Side-chain changes in a minibinder against an Actinomycetes dehydratase

The target is a dehydratase from Actinomycetes, or possibly one domain of it: MTIFSSVDHLKESKGIDLGRTRPVTVSQTRINDFAAVTEDEQWIHVDPERAAEGPFGTTIAHGFLTLSLAGPFLLELLQVDGVSASINYGLNRVRFPSTVPSGSVLHGEGRLIDVVERVEAVDAIVELSIFAVGSTRPACVAESVIRLVL

The starting design is a helical minibinder of 85 residues: SEAREELKAIIEFAKYAVKNQDNLTEEDRKEIRELLAEVIEKAPSISAEKIEEAYDIHAELAQQLNATGKVSAKLIIKMLKILLQ

A model of the two together, with the target as the first chain:
Amino acid sequence: MTIFSSVDHLKESKGIDLGRTRPVTVSQTRINDFAAVTEDEQWIHVDPERAAEGPFGTTIAHGFLTLSLAGPFLLELLQVDGVSASINYGLNRVRFPSTVPSGSVLHGEGRLIDVVERVEAVDAIVELSIFAVGSTRPACVAESVIRLVL
Amino acid sequence: SEAREELKAIIEFAKYAVKNQDNLTEEDRKEIRELLAEVIEKAPSISAEKIEEAYDIHAELAQQLNATGKVSAKLIIKMLKILLQ
Repeated sequence: MTIFSSVDHLKESKGIDLGRTRPVTVSQTRINDFAAVTEDEQWIHVDPERAAEGPFGTTIAHGFLTLSLAGPFLLELLQVDGVSASINYGLNRVRFPSTVPSGSVLHGEGRLIDVVERVEAVDAIVELSIFAVGSTRPACVAESVIRLVL
Repeated sequence: SEAREELKAIIEFAKYAVKNQDNLTEEDRKEIRELLAEVIEKAPSISAEKIEEAYDIHAELAQQLNATGKVSAKLIIKMLKILLQ
């Protein structure tokens, strides 16, 4: 977690490592809940018996479940004093370089790659990488746009 | 090593596809089986760099399976050929 005293401090910090988040376990229960809520109940996510004989040897999380953790991860990685709001404005690019087996323990790592001035706001461009414990290849890489309202 | 686990994942995916994917032609199955046999034989000598390159295609195949329930024979063949370069 990195805390910036102001937007001016943030502007001076392009390229800085934002650190890493606390871990989150992606349990089968969490995958099942995500599947139900998003109406994507494909057997590779929700059928452990079939998945055991499948291409991954176990059920896997949806890529979008992994991406959905970006919200809480970005809030933990980037805190800026002196703003009236922090808005998850959008994503420029997202990739899923590896699968997330059921039961994986994930954390986020962030890098501040740009700070863009707007009218009455500043956009922090953060490269978020989500890793499973024991892997150096990320499960998700997302270039995120966080709008900091002045 | 992480590359060796990735190679295992590639091999298991290809075995799964040949056995279970009805959209593959018999010609595709034959080619994949032949490439897979050669990959298995040469596995100890396959470099980490080739494994990592091939694993990018494995990630794409995982997304295809998730999205459609099917996988591209051409991508599987490309993946295995990278390992043998």

The binder meets the target with helices 1 and 3. One part of the site is largely nonpolar, built from the target's P55 and F56 loop and its helical residues W43, I44 and H45. The other consists of target loops at F96 to T99 and S135 to R137, where the positive charge of R137 lies among acidic binder side chains.

Every structure and binding effect described here is computed, and none is measured. Each candidate is made from the running best, initially the starting design, and is compared with it. Mutations always refer to the binder.

Candidate 1. E12->R is predicted to be strongly affinity-enhancing. The original glutamate on helix 1 has no lasting contact with the target, whereas arginine lies against the target's P55, F56 and G57. None of these is acidic, so the benefit probably comes from covering the loop with arginine's long chain and flat guanidinium group. This candidate becomes the running best.

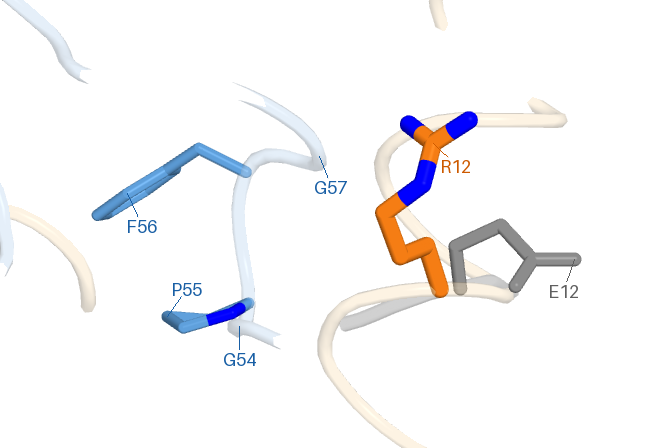
E12->R beside target G54, P55, F56 and G57, with the old side chain in gray, the new one in orange and target residues in blue. Here and below, any dashes link polar atoms that lie close in one sampled model; a bond that most other predictions lack is treated as absent in the text.

Candidate 2. Following N66->E, the modelled complex is more stable. Both residues at this helix 3 position touch target I44, hydrogen-bond to target H45 and bond through their backbone to target Q42. Glutamate, one carbon longer, also rests against H45 and hydrogen-bonds to the backbone of target G63. The extra reach seems to outweigh the nearby negative charge of target D40. E66 is carried forward.

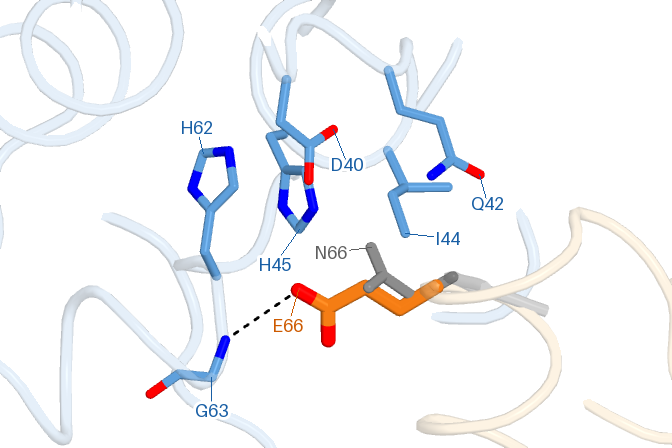
N66->E among target D40, Q42, I44, H45, H62 and G63.

Candidate 3. After Y16->W and E52->S together, predicted binding improves. On helix 1, tryptophan meets the same target residues as tyrosine, W43, G54 and P55, but offers a broader ring surface. On helix 3, serine keeps the backbone hydrogen bond to target R137 and adds one through its side chain. Either mutation could account for the gain, and both enter the running best.

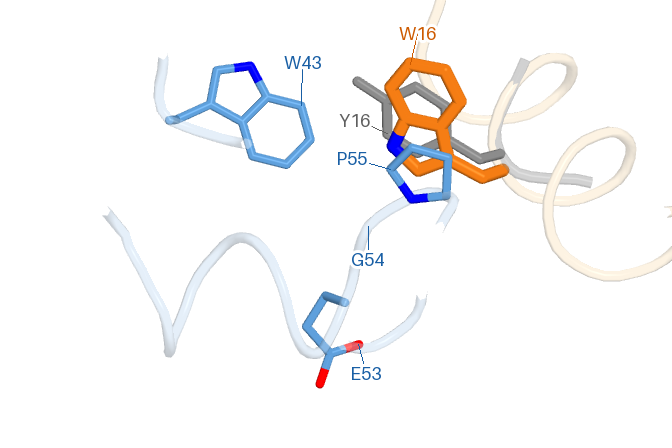
Y16->W with target W43, E53, G54 and P55.

Candidate 4. With H58->Y in place, computed binding stays about level. Histidine and tyrosine each lean from helix 3 onto target F56, and the larger ring finds no new partner. Either ring appears sufficient for this contact, and the running best keeps H58.

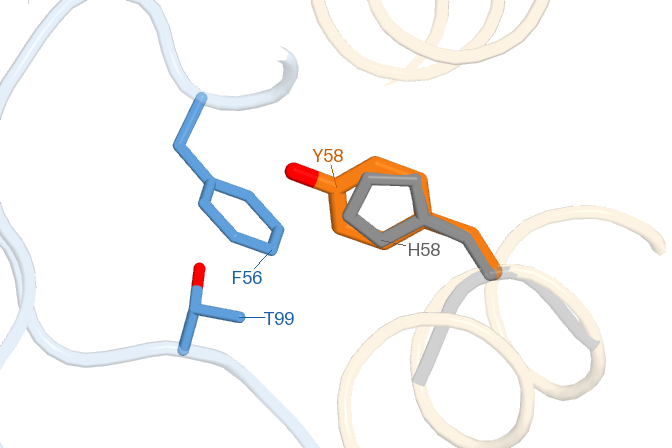
H58->Y near target F56 and T99.

Candidate 5. The prediction for Y55->N is reduced affinity. Tyrosine on helix 3 lies against target S98 and R137, while the smaller asparagine reaches only R137. Elsewhere, binder E2 loses its hydrogen bond to the R137 backbone, binder E6 loses its salt bridge to R137, and binder H58 leaves target F56. The ring may therefore help seat both helices, and Y55 is retained.

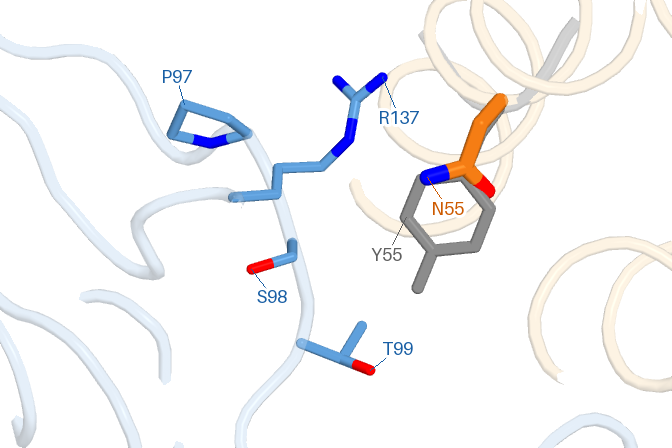
Y55->N beside target P97, S98, T99 and R137.

Candidate 6. Following E2->R, the complex is expected to be less stable. Glutamate near the start of helix 1 nestles against target S135 and T136, hydrogen-bonding to the T136 side chain and the backbone of T136 and R137. Arginine keeps only a hydrogen bond to T136. A likely reason is that its side chain cannot accept bonds from backbone amides as a carboxylate can, and it also brings positive charge toward target R137. E2 stays.

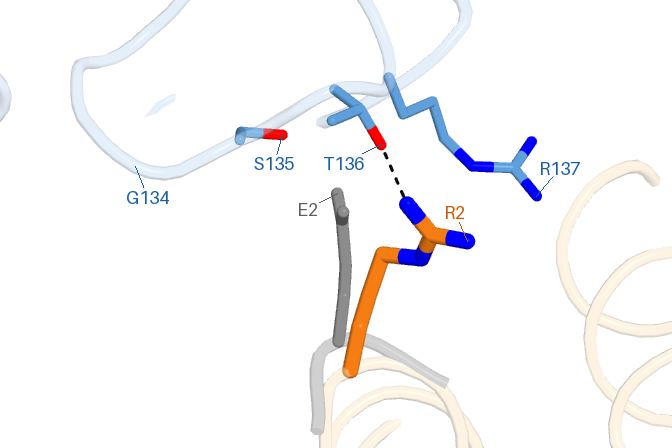
E2->R at target G134, S135, T136 and R137.

Candidate 7. After Y55->W, predicted binding deteriorates sharply. Tyrosine sits against target S98 and R137, but the tryptophan variant cannot be placed reliably on the target, so its contacts are unknown. Since asparagine also fares worse, this position may need a ring of about tyrosine's size. The running best is unchanged.

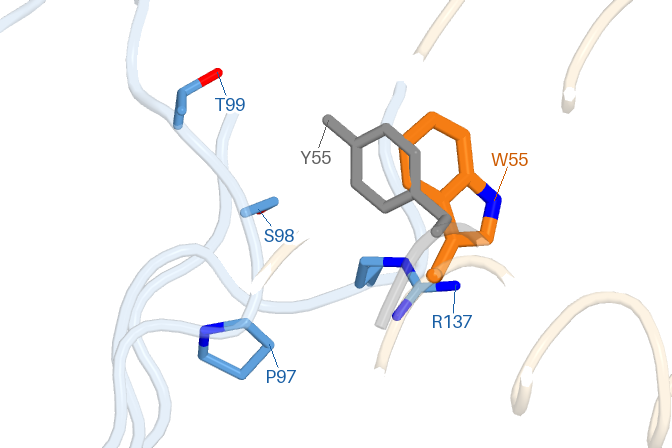
Y55->W, with the variant laid onto the earlier design's pose, near target P97, S98, T99 and R137.

Candidate 8. With E6->Y in place, modelled binding holds roughly steady. This helix 1 position trades a salt bridge with target R137 for packing against the same residue, and binder E2 loses its bond to the R137 backbone. Aromatic rings often pair well with arginine, which may offset those losses. The running best keeps E6.

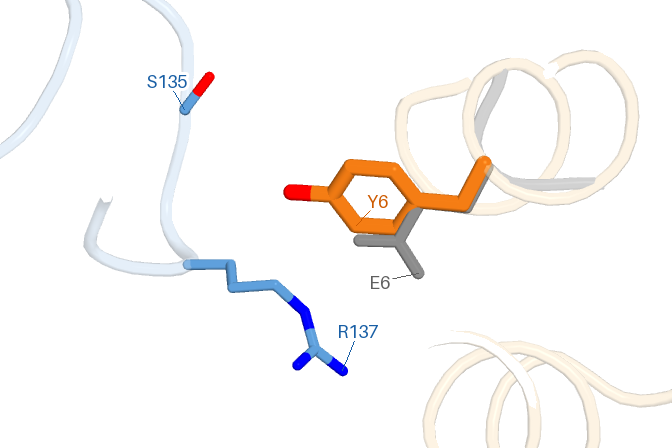
E6->Y with target S135 and R137.

Candidate 9. E66->Q is computed to be about affinity-neutral. Glutamine keeps the backbone bond to target Q42 and the contact with I44. It gives up the interactions with target H45 and G63, but also removes the like charge beside target D40, and these effects may cancel. Given the earlier result with asparagine, length may matter more here than charge. E66 remains.

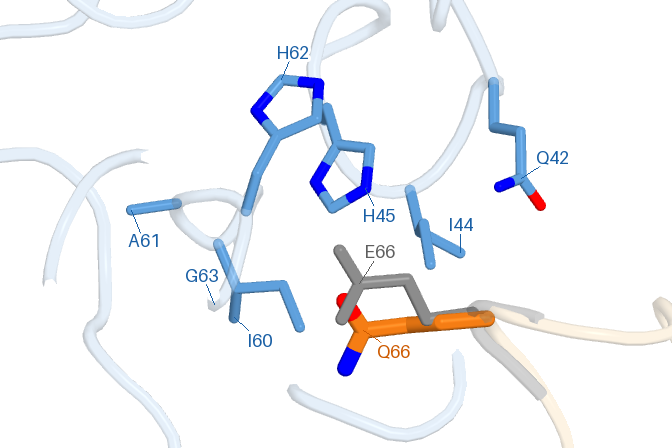
E66->Q among target Q42, I44, H45, H62 and G63.

Candidate 10. Following W16->M, the predicted complex is less stable. Methionine still touches target G54 and P55 but no longer reaches target W43, which both tyrosine and tryptophan do. Binder R12 gains a hydrogen bond to the G54 backbone, apparently too little to replace an aromatic face. W16 is kept.

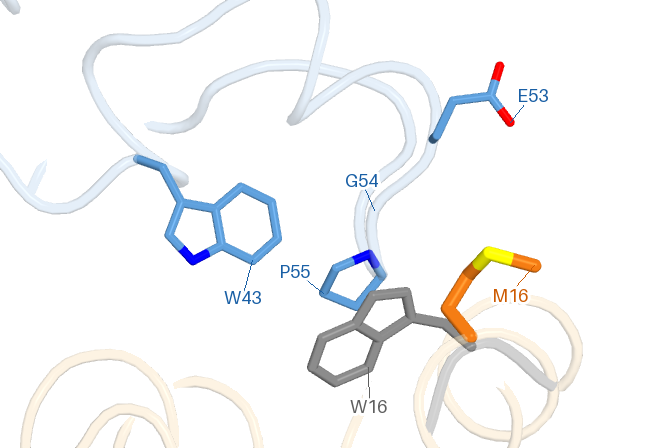
W16->M beside target W43, E53, G54 and P55.

Candidate 11. After R29->K, expected binding remains comparable. This position is on helix 2, and neither side chain makes a persistent contact with the target. Little effect is unsurprising for a swap that preserves charge away from the interface. The running best retains R29.

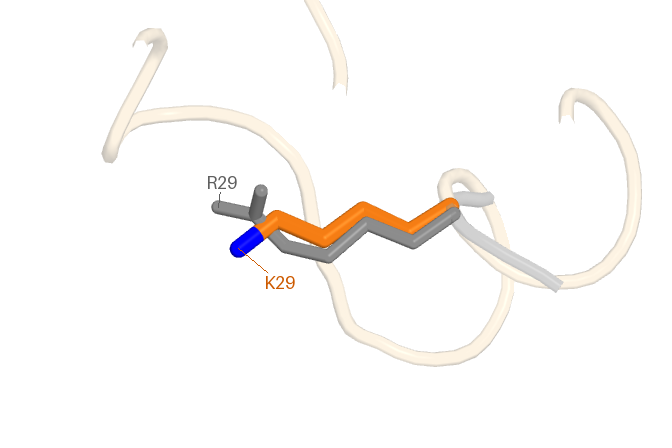
R29->K, with no target residue close enough to be drawn.

Candidate 12. With E2->R and E66->Y in place, computed binding falls steeply. Arginine again reduces the contacts at binder position 2 to a hydrogen bond with target T136. Tyrosine preserves contact with target Q42, I44 and H45, and both touches and hydrogen-bonds to target D40, but lacks glutamate's bonds to H45 and G63. The fall exceeds that for E2->R alone, suggesting that tyrosine adds a cost in this pairing. Neither mutation is kept.

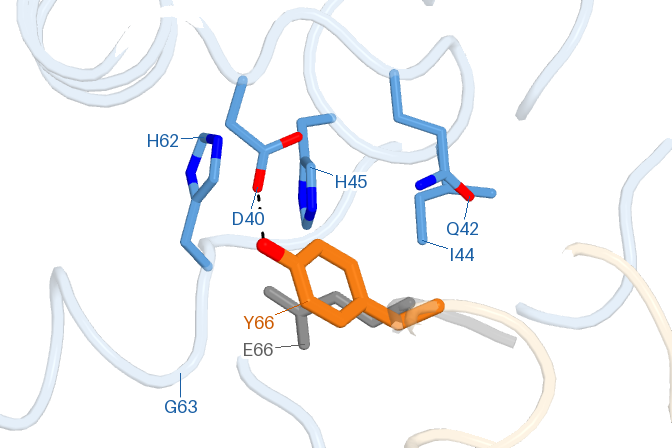
E66->Y among target D40, Q42, I44, H45, H62 and G63.

Candidate 13. The pair F13->L and W16->R is predicted to be strongly affinity-reducing. Leucine on helix 1 keeps phenylalanine's partners, target P55 and F56. Arginine stays on target G54 and P55 but leaves W43, reaching target G57 and hydrogen-bonding to the A52 backbone. Binder R12 meanwhile loses its hold on target P55, F56 and G57. New contacts appear, from binder N20 to the target E53 backbone, binder L65 to target I44 and binder V71 to target P55, yet they do not seem to compensate. The arginines may compete for the same loop, though neither mutation can be blamed alone. Both are dropped.

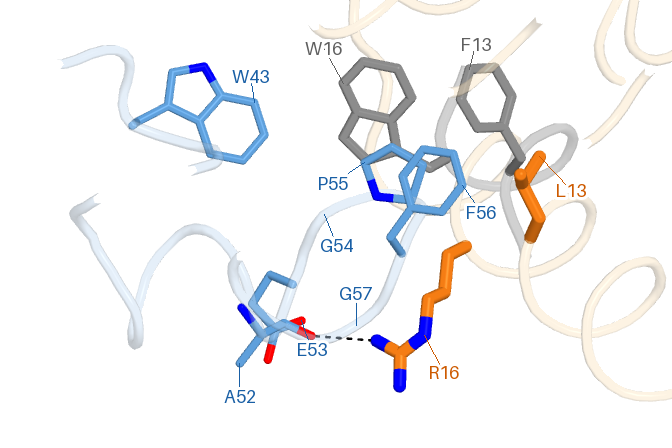
W16->R and F13->L with target W43, A52, G54, P55, F56 and G57.

Candidate 14. Following A59->V and G69->Y, the modelled complex loses stability. Valine on helix 3 meets target P97, as alanine does. In a binder loop, tyrosine settles against target Q42, which glycine only grazes, while binder E66 loses its bond to the target G63 backbone. Added bulk at either position could shift helix 3, but the contacts do not single out a cause. A59 and G69 remain.

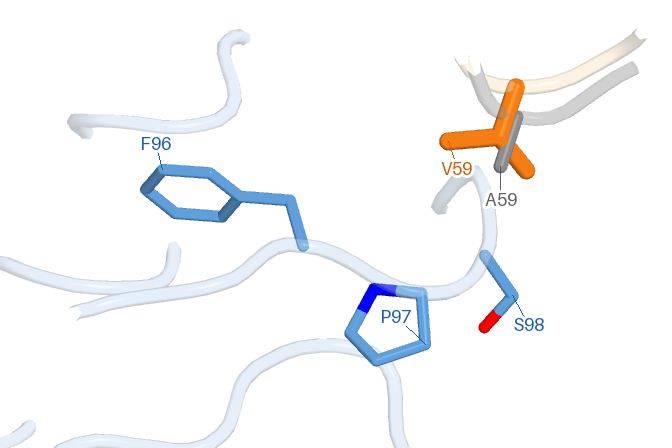
A59->V near target F96, P97 and S98.

Candidate 15. After D56->G, predicted binding is much the same. Aspartate on helix 3 forms a salt bridge with target R137, and glycine makes no lasting target contact. The bridge seems dispensable, perhaps because binder E2, E6, S52 and Y55 also engage R137. The running best keeps D56.

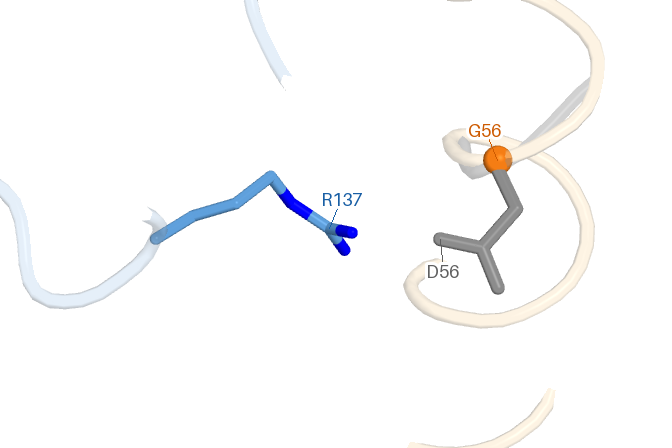
D56->G beside target R137.

Candidate 16. With D56->Y in place, expected binding drops greatly. The salt bridge to target R137 disappears, tyrosine finds no stable target partner, and binder L65 separates from target P55. Glycine is tolerated here, so the missing bridge alone is an unlikely cause. The bulky ring may disturb how the binder sits, though the contacts do not show how. This mutation is not kept.

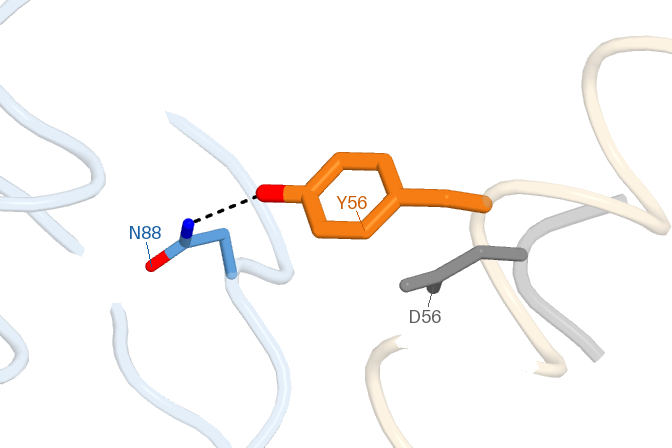
D56->Y, with the old binder laid onto the new pose, near target N88.

The best design overall is candidate 3, which carries E12->R, Y16->W, E52->S and N66->E and is predicted, with a confidently modelled interface, to bind far better than the start: SEAREELKAIIRFAKWAVKNQDNLTEEDRKEIRELLAEVIEKAPSISAEKISEAYDIHAELAQQLEATGKVSAKLIIKMLKILLQ

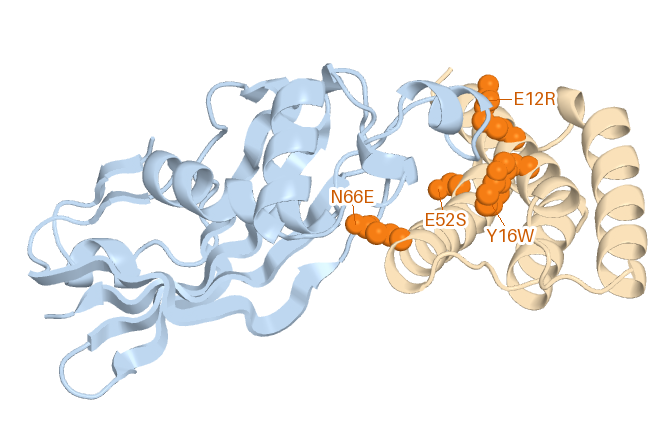
The whole final complex, with the target in pale blue, the binder in pale orange and the side chains that differ from the start as orange spheres.

Around the target's P55 and F56 loop, the predictions favor broad coverage: arginine at binder position 12 and an aromatic residue at 16 that reaches target W43, supported by binder F13, H58, A62 and L65. Beside target I44 and H45, they favor glutamate or glutamine at binder position 66. Around target R137, they favor glutamate at binder position 2 and tyrosine at 55, with binder S52 adding hydrogen bonds. Binder A59 and Q63 complete the interface at target P97 and F96.

The salt bridges from binder positions 6 and 56 each appear individually dispensable, depending on the replacement. The predictions argue against arginine at binder position 2, methionine at 16, asparagine or tryptophan at 55, and tyrosine at 56. They also disfavor the combinations of E2->R with E66->Y, F13->L with W16->R, and A59->V with G69->Y.